# Mutational analysis of a nanobody against a winged helix domain

The target was a winged helix DNA-binding domain from Actinomycetes.

Target sequence: MNPPAGELDPVIHAQARLRVVSTLAALNTGDQIAFTRLQNLLDMTPGNLITHLRKLEASEYITSAKRGSATYLALTTQGRSAFEQYVRTLRTLLQPAVDPDDEPTERRRS

Starting nanobody, numbered sequentially along the chain: ELQLVESGGGLVQAGGSLTVSCAASGFTISDFILGWSRQAPGKERELVAAILPSGTTIYADTVKGRFTISRDNAKNTLYLQMNSLKPEDTAMYYCAALSPLSDDDSGGYSLYWGQGTQVTVSG

Folding the sequences together gives this model.
Amino acid sequence: MNPPAGELDPVIHAQARLRVVSTLAALNTGDQIAFTRLQNLLDMTPGNLITHLRKLEASEYITSAKRGSATYLALTTQGRSAFEQYVRTLRTLLQPAVDPDDEPTERRRS
Amino acid sequence: ELQLVESGGGLVQAGGSLTVSCAASGFTISDFILGWSRQAPGKERELVAAILPSGTTIYADTVKGRFTISRDNAKNTLYLQMNSLKPEDTAMYYCAALSPLSDDDSGGYSLYWGQGTQVTVSG
């Protein structure tokens, strides 16, 4: 379930989780990243990273899998779709519509 | 006292190149979503490019392949390299910074804009 149009997904729109999701989104579909590799890329403590991964997992945006002693992470199809919607919302926020008063976005005084 | 100050704008001939910069003070840009938007006379403001904390870049279709957004976290500065400039690229270019209010599930954000730097493409 995507958030309403024009709103940033609060699961993704957090400083730590945005960094996680955007890093995972850079992987090709089907590729995974080891937990320790992700931790090092993001310069996060293990506890902090785990906390945010659990929130993402609860929303079904990521999966984890054990391979030997290592844990591997990837975006789900739902997570990739949610991130793509997040980016579309960002485009809207950074491209504000003309004010209802039909005035330029620059400040004017009369 | 969060500030964004653009510089590097000017007059350039069509087909030329120009780099605009945005110096940030009062915050560390590494945790922000950063972007460039532009507004030409008589037109709506449009997003040109954005860069996420991870380094993921987003471009408007009209500039893709010609413009490159980048940042230097050590200098706390955002850049836009503009190549193959066209008269249609003439606009006031604004730097933007967007940050989540917290790591909570609030969805709230702060959005800050600079005062802009003029880019004029002649010819």
């Amino acid at each position: 379930m995507n958030p309403p149009a024009g709103e940033l997904d609060p699961v993704i729109h957090a400083q730590a989780r945005l960094r996680v999701v955007s890093t995972l989104a850079a992987l090709n579909t089907g590729d995974q990243i080891a937990f320790t590799r992700l931790q090092n890329l993001l310069d996060m403590t293990p506890g902090n990273l785990i906390t945010h991964l659990r929130k993402l997992e609860a929303s079904e945006y990521i999966t984890s899998a054990k391979r030997g002693s290592a844990t591997y992470l990837a975006l789900t199809t739902q997570g990739r779709s949610a991130f793509e919607q997040y980016v579309r919302t960002l485009r809207t926020l950074l491209q504000p519509a003309v004010d209802p008063d039909d005035e330029p976005t620059e400040r004017r005084r009369s | 006292e969060l500030q964004l100050v653009e510089s590097g704008g000017g007059l350039v001939q069509a087909g030329g190149s120009l780099t605009v910069s945005c110096a940030a003070s009062g915050f560390t840009i590494s945790d922000f979503i950063l972007g460039w938007s532009r507004q030409a006379p008589g037109k709506e403001r449009e997003l040109v490019a954005a860069i996420l904390p991870s380094g993921t870049t987003i471009y408007a279709d009209t500039v893709k392949g010609r413009f490159t957004i980048s940042r230097d976290n050590a200098k706390n500065t955002l850049y836009l390299q503009m190549n193959s400039l066209k008269p249609e690229d003439t606009a006031m270019y604004y730097c933007a910074a967007l940050s989540p209010l917290s790591d909570d599930d609030s969805g709230g954000y702060s959005l800050y804009w600079g005062q802009g730097t003029q880019v004029t493409v002649s010819g």

All structures and binding outcomes described here were computed, and none was measured.

## CDR3 and its CDR2 neighbours

The first variant changed binder Leu98 to Gln and Asp104 to Leu, both in CDR3. Leu98 had rested on target Leu90, while Asp104 had only grazed target Pro10 and Arg17. The pair was predicted to be very harmful, so the starting nanobody remained the working design. No reliable complex emerged, leaving no contacts to interpret, although a polar amide beside a target leucine was a plausible liability.

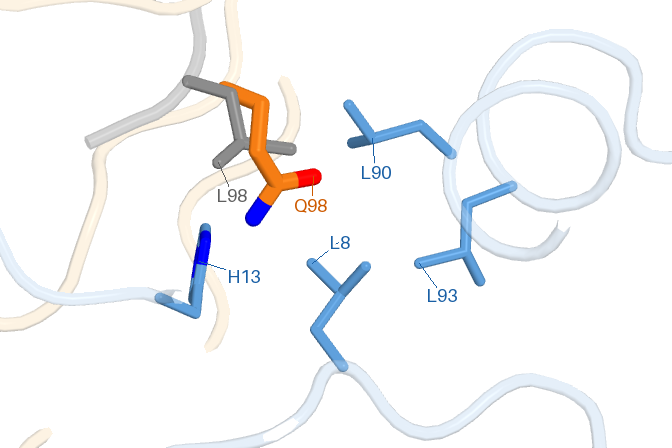
Binder Leu98 to Gln near target Leu8, His13, Leu90 and Leu93, with the old side chain gray, the new one orange and the target residues blue. Only one of the repeated predictions is pictured each time, with dashes for its possible hydrogen bonds; some don't hold up in repeat predictions, and the text doesn't count them.

Pro53 to Asp was combined with Leu111 to Trp. In CDR2, Pro53 had lain against target Leu18; in CDR3, Leu111 had brushed target Leu93 and Leu94. This variant was a far poorer predicted binder. Trp111 met both leucines more fully, but Asp53 kept only marginal contacts, and binder Ser37, Tyr59 and Gly108 lost hydrogen bonds. Either the charge near target Leu18 or the bulky indole may have unsettled the interface.

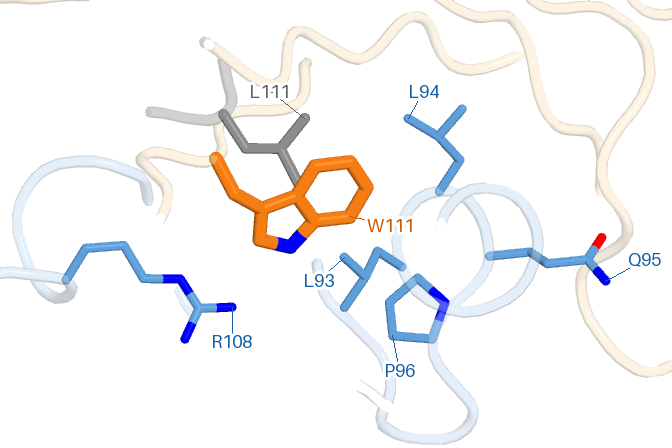
Binder Leu111 to Trp, with target Leu93, Leu94 and Pro96.

Next came Asp105 to Leu and Tyr109 to Phe in CDR3. Asp105 had just reached target Pro10, and Tyr109 had sat among target Leu8, His13 and Leu93. The mutations were predicted to be harmless but offered no clear gain and were not kept. Leu105 settled against target Pro10 and Val11, Phe109 retained the tyrosine's partners and added target Arg107, and binder Gly108 lost its hydrogen bond. The tyrosine hydroxyl appeared dispensable.

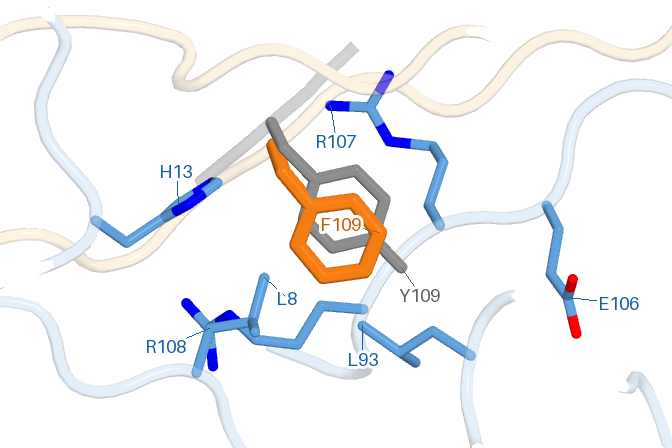
Binder Tyr109 to Phe, with target Leu8, His13, Leu93 and Arg107.

Tyr59 to Arg in CDR2 was paired with Asp105 to Thr. The backbone of Tyr59 had hydrogen-bonded to target Arg91, and Asp105 had skimmed target Pro10. Predicted binding was essentially unchanged, and the working design stood. Each new residue made only glancing contact with its predecessor's partner, suggesting that the lost hydrogen bond contributed little.

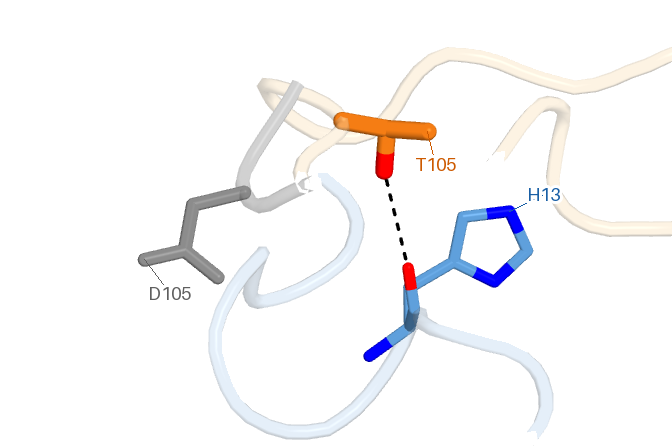
Binder Asp105 to Thr near target His13, with the old binder superimposed on the new pose.

## The helical surface around target Leu18 and Leu90

One variant combined Ile33 to Val, Ile58 to Tyr and Asp104 to Asn. Ile33 in CDR1 had bridged target Leu18 and Leu90, Ile58 in CDR2 had covered target Val87, and Asp104 had lain at the edge of target Pro10 and Arg17. The combination was predicted to impair binding. Tyr58 still met target Val87 and Asn104 had no lasting partner, while Val33 reached only target Leu90. Valine may have been too short to span both leucines, though its effect was not isolated.

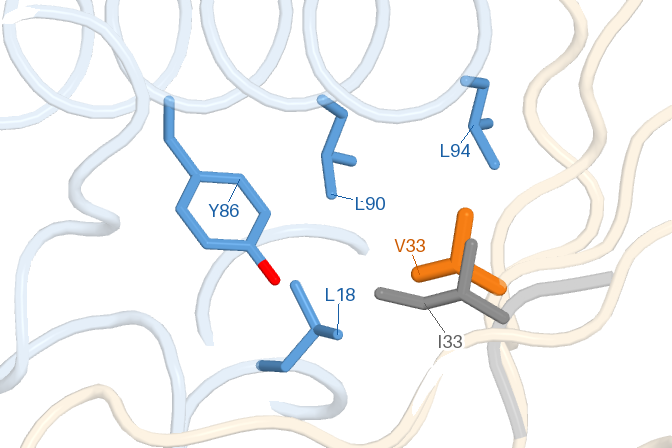
Binder Ile33 to Val, with target Leu18, Tyr86, Leu90 and Leu94.

Ile33 to Leu altered the same bridge, together with Gly108 to Arg in CDR3, where the backbone had hydrogen-bonded to target His13. The result was inferior by the score. Leu33 kept target Leu90 but lost Leu18, and the new arginine lay close to the target's own Arg108. Altered branching and charge repulsion could each have outweighed a new contact between binder Leu101 and that target arginine.

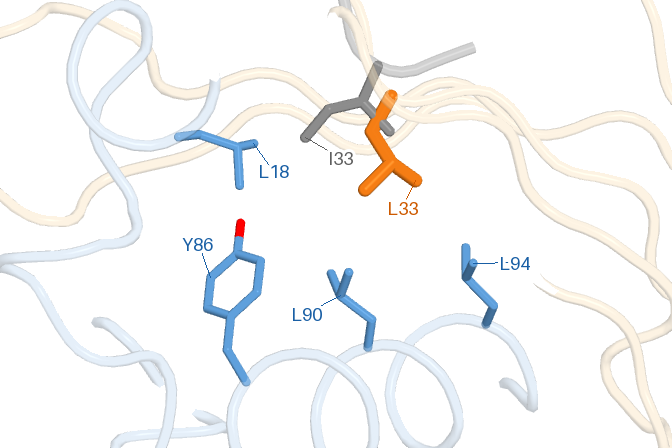
Binder Ile33 to Leu, with target Leu18, Tyr86, Leu90 and Leu94.

Ala50 to Phe in CDR2 and Leu98 to Phe introduced aromatic rings. Ala50 had scarcely reached target Leu94, whereas Leu98 had leaned on target Leu90. The pair was predicted to be tolerated, and the working design was left alone. Phe50 contacted target Val87, Arg91 and Leu94, and Phe98 contacted target His13, Leu90 and Leu93. Binder Leu101 gained a backbone hydrogen bond to target Gln15, but binder Tyr59 lost its bond and binder Tyr109 parted from target His13. The surface seemed to accommodate larger nonpolar groups, with gains and losses cancelling.

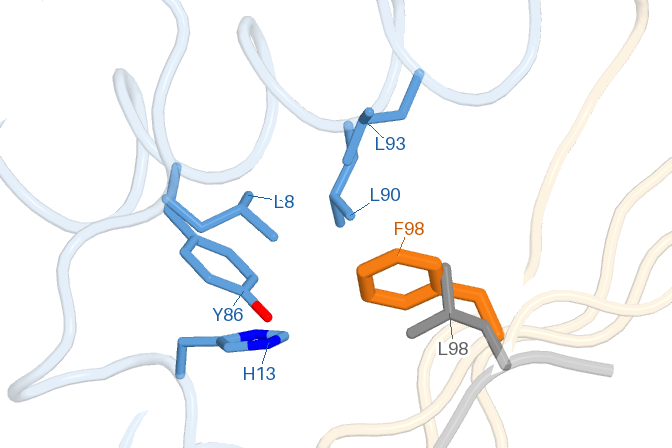
Binder Leu98 to Phe, with target His13, Leu90 and Leu93.

Ile33 to Glu and Tyr59 to Phe replaced, respectively, the bridge between target Leu18 and Leu90 and the residue bonded to target Arg91. Together they were predicted to be damaging. Glu33 reached both leucines and hydrogen-bonded to target Tyr86, while Phe59 only brushed target Arg91. Because losing the bond at position 59 had been tolerated earlier, the likelier cost was burying a carboxylate among nonpolar side chains.

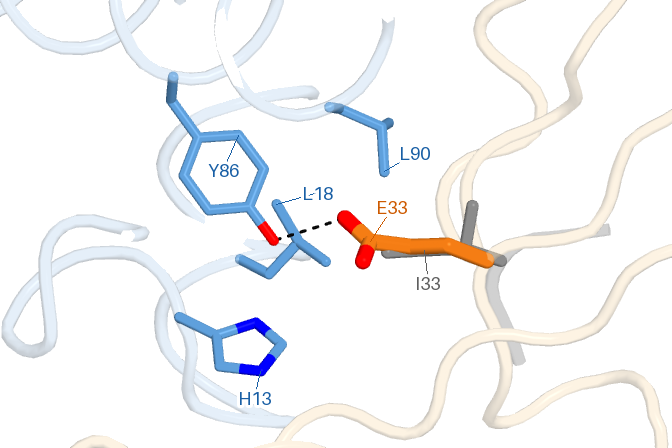
Binder Ile33 to Glu, with target Leu18, Tyr86 and Leu90.

## The target His13 to Gln15 segment and its surroundings

Leu98 to Gln returned alongside Pro100 to Ser. Leu98 had contacted target Leu90, and Pro100, also in CDR3, had lain along target His13, Ala14 and Gln15. The variant was predicted to impair binding severely. It could not be placed reliably on the target, so contacts offered no explanation. Both variants containing Gln98 behaved this way, which implicated that mutation without isolating it.

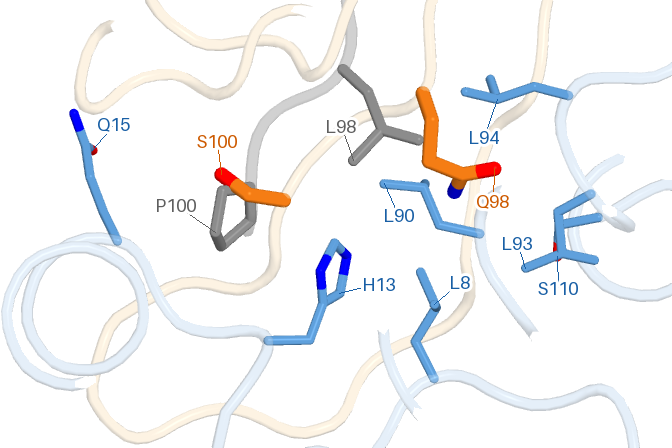
Binder Pro100 to Ser and Leu98 to Gln, with target His13, Gln15, Leu90 and Leu93.

Elsewhere in CDR3, Ser99 to Glu accompanied Ser110 to Pro. Ser99 had hydrogen-bonded to target Gln15, and Ser110 had lacked a consistent partner. This was a better predicted binder and became the working design. Glu99 only grazed target His13 and Gln15, and Pro110 made no lasting contact, but the nanobody shifted. Binder Leu98 now met target His13, and binder Leu101 gained contact with target Pro10 and a main-chain hydrogen bond with target His13. Binder Gly108 lost its bond, and binder Tyr109 left target Leu93. The benefit was probably indirect, through repositioning of the loop.

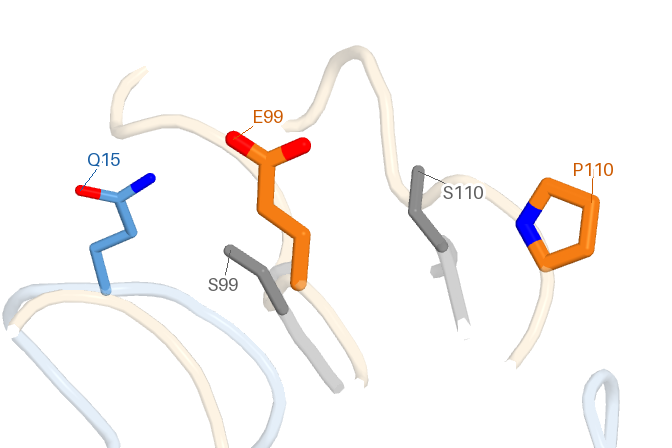
Binder Ser99 to Glu and Ser110 to Pro, with target Gln15.

On this background, Thr56 to Asp in CDR2 was joined by Ala96 to Phe at the base of CDR3. The old residues had lightly touched target Ser22 and Leu94, respectively. The variant was far inferior by the score. Asp56 lay loosely by target Ser22 and Phe83, and Phe96 pressed on target Leu94, but binder Leu47, Leu101 and Trp113 lost contacts with target Gln95, His13 and Pro96, respectively. The ring may have wedged the surfaces apart, or the charge may have been poorly placed near target Phe83.

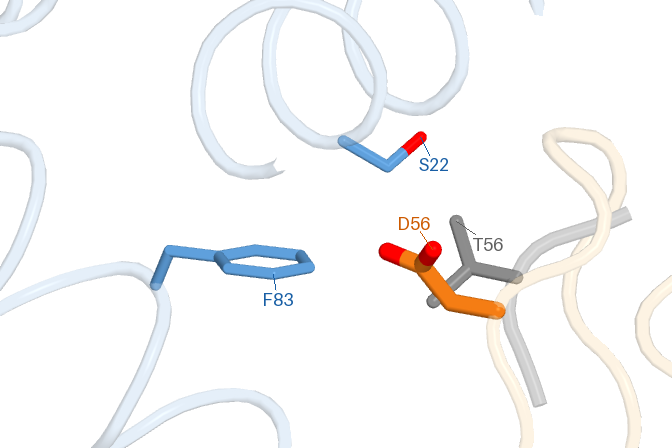
Binder Thr56 to Asp, with target Ser22 and Phe83.

Pro100 to Val and Leu101 to Pro moved a proline one step along CDR3. Pro100 had covered target His13 to Gln15; Leu101 had contacted target Pro10, His13 and Ala14 and made main-chain hydrogen bonds with target His13 and Gln15. The mutations were predicted to improve binding and were carried forward. Val100 kept the proline's partners, reached target Leu18 and formed a backbone hydrogen bond to target Gln15. Pro101 retained contact with target His13 and the bond to Gln15. Binder Asp31 also gained a backbone bond to that glutamine. Binder Asp103 exchanged target His52 for salt bridges with target Arg17 and Lys55, while binder Asp105 lost its bridge to that arginine. Valine restored a backbone NH, and the relocated proline may have stiffened the loop in a suitable shape.

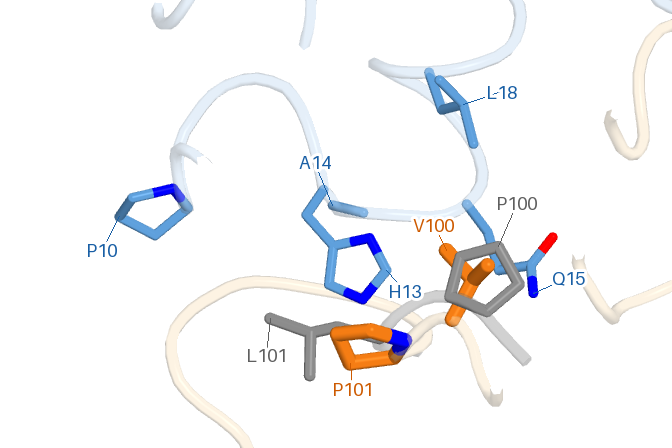
Binder Pro100 to Val and Leu101 to Pro, with target Pro10, His13, Ala14, Gln15 and Leu18.

Asp31 to Ile in CDR1 was tested with Tyr59 to Thr. Asp31 had contacted target Gln15, bonded to it through the backbone and formed a salt bridge with target Arg19; Tyr59 by now only skimmed target Arg91. The variant was a comparable predicted binder and was not adopted. Ile31 kept contact with target Gln15 but neither polar interaction, and Thr59 remained peripheral, so those interactions were apparently not essential.

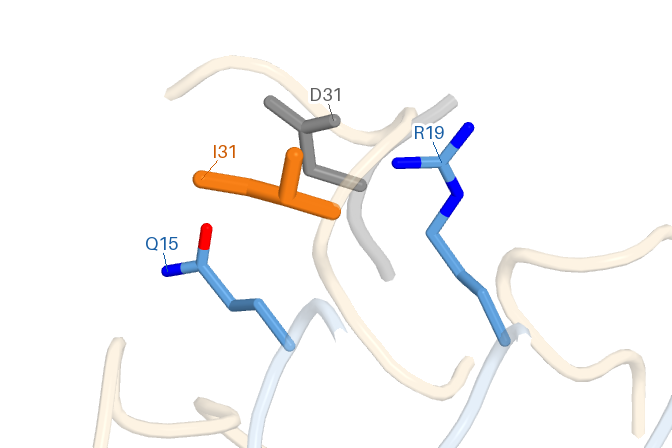
Binder Asp31 to Ile, with target Gln15 and Arg19.

Leu52 to Trp and Val100 to Trp followed. Leu52 in CDR2 had rested against target Phe83, and Val100 had fitted among target His13, Ala14, Gln15 and Leu18. The pair was predicted to be highly damaging. No dependable binding geometry was found; crowding by either indole was a reasonable but unconfirmed explanation.

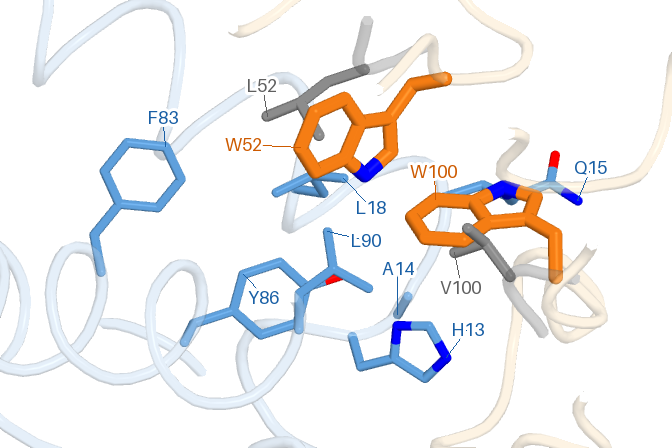
Binder Val100 to Trp and Leu52 to Trp, with target His13, Gln15, Leu18 and Phe83.

Another variant carried Asp31 to Gln, Leu98 to His and Pro101 to Gln. Asp31 had engaged target Gln15 and Arg19, Leu98 had sat loosely by target Leu8, His13 and Leu90, and Pro101 had met target His13 and Gln15. It was a much poorer predicted binder. Both new glutamines kept only backbone bonds to target Gln15, while His98 lodged against target Leu8, His13 and Leu93. Binder Tyr109 traded target His13 for Leu93, and binder Asp103 lost its bridge to target Lys55. A polar residue at 98 was again suspect, although removing the proline could also have loosened the loop.

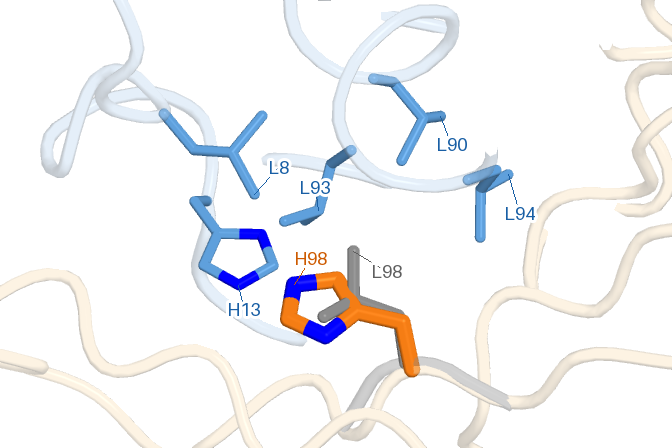
Binder Leu98 to His, with target Leu8, His13, Leu90 and Leu93.

## CDR3 and the terminal segments of the target

Tyr59 to Lys was combined with Tyr109 to Trp. Tyr59 had grazed target Arg91, and Tyr109 had contacted target Glu7, Leu8 and His13 while hydrogen-bonding to that leucine's backbone. The mutations were predicted to be neutral, and the working design was retained. Trp109 kept those contacts without the bond and reached target Arg109. Binder Asp103 gained a hydrogen bond to target His52, but it and binder Asp104 lost salt bridges. As with phenylalanine, another aromatic ring seemed an adequate substitute at 109.

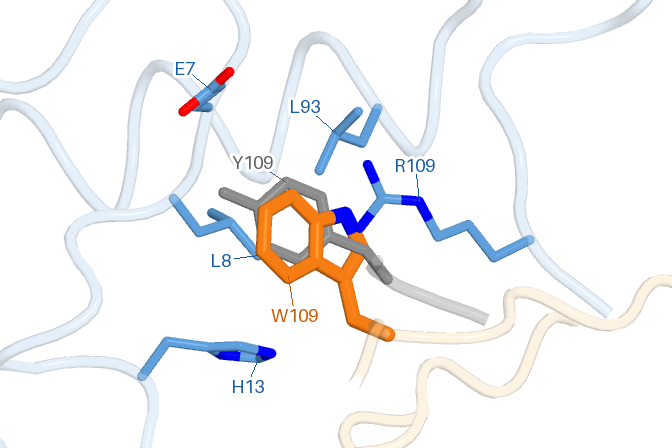
Binder Tyr109 to Trp, with target Glu7, Leu8, His13 and Arg109.

Glu99 to Ser, a reversion, came with Ser102 to Glu and Pro110 to Asp. The Glu99 backbone had bonded to target His13, Ser102 had brushed target Gln15, and Pro110 had had no stable partner. The set was predicted to be advantageous and was adopted. Ser99 preserved the backbone bond, Glu102 lay against target Gln15, and Asp110 formed a salt bridge with target Arg107. Binder Leu98 and Tyr109 gained contact with target Leu93, and binder Gly108 recovered its bond to target His13, although binder Tyr109 left that histidine and binder Asp104 lost its salt bridges. The new charge pair was a plausible contributor, but the three mutations were not separated.

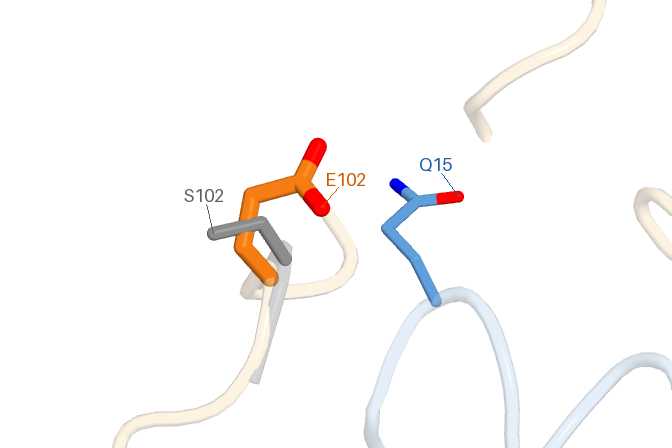
Binder Ser102 to Glu, with target Gln15.

## The interface as a whole

That variant was the best overall, a far better predicted binder than the start, with a confidently modelled interface. Its net mutations were Pro100 to Val, Leu101 to Pro, Ser102 to Glu and Ser110 to Asp.

Final sequence: ELQLVESGGGLVQAGGSLTVSCAASGFTISDFILGWSRQAPGKERELVAAILPSGTTIYADTVKGRFTISRDNAKNTLYLQMNSLKPEDTAMYYCAALSVPEDDDSGGYDLYWGQGTQVTVSG

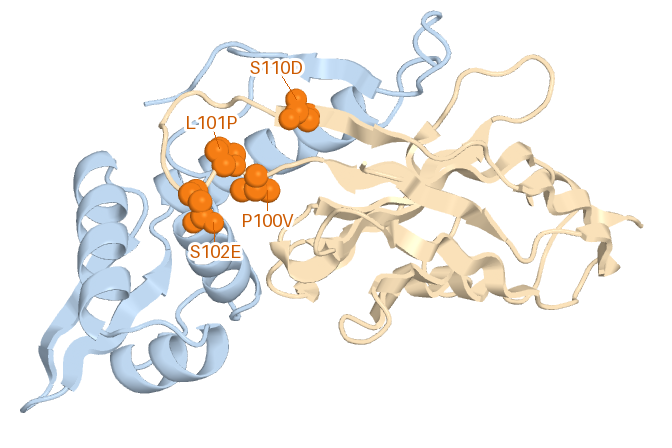
The final complex, with the target pale blue, the binder pale orange and side chains that differ from the start as orange spheres.

The predictions favored a nonpolar surface against the target's helices: binder Ile33 across target Leu18 and Leu90, with binder Leu52, Pro53 and Ile58 on target Phe83, Leu18 and Val87, respectively, and framework Leu47 and Trp113 around target Leu94. No variant that replaced Ile33 matched the working design. Binder position 98 accepted leucine or phenylalanine, and 109 accepted each aromatic residue tried, while 31, 59 and 105 appeared permissive.

Along target His13 to Gln15, the predictions favored backbone hydrogen bonding from CDR3, with a compact nonpolar Val100 followed by Pro101. Acidic binder residues complemented the surrounding basic ones, Asp103 facing target Arg17 and Lys55 and Asp110 facing target Arg107, while the backbones of binder Leu111 and Trp113 paired with target Glu106 and Pro104.

Because mutations were always made in groups, the features to avoid remained inferences. The predictions disfavored variants with polar residues at binder position 98, carboxylates near nonpolar patches at 33, 53 or 56, arginine at 108, or large aromatic rings at 52, 96, 100 or 111.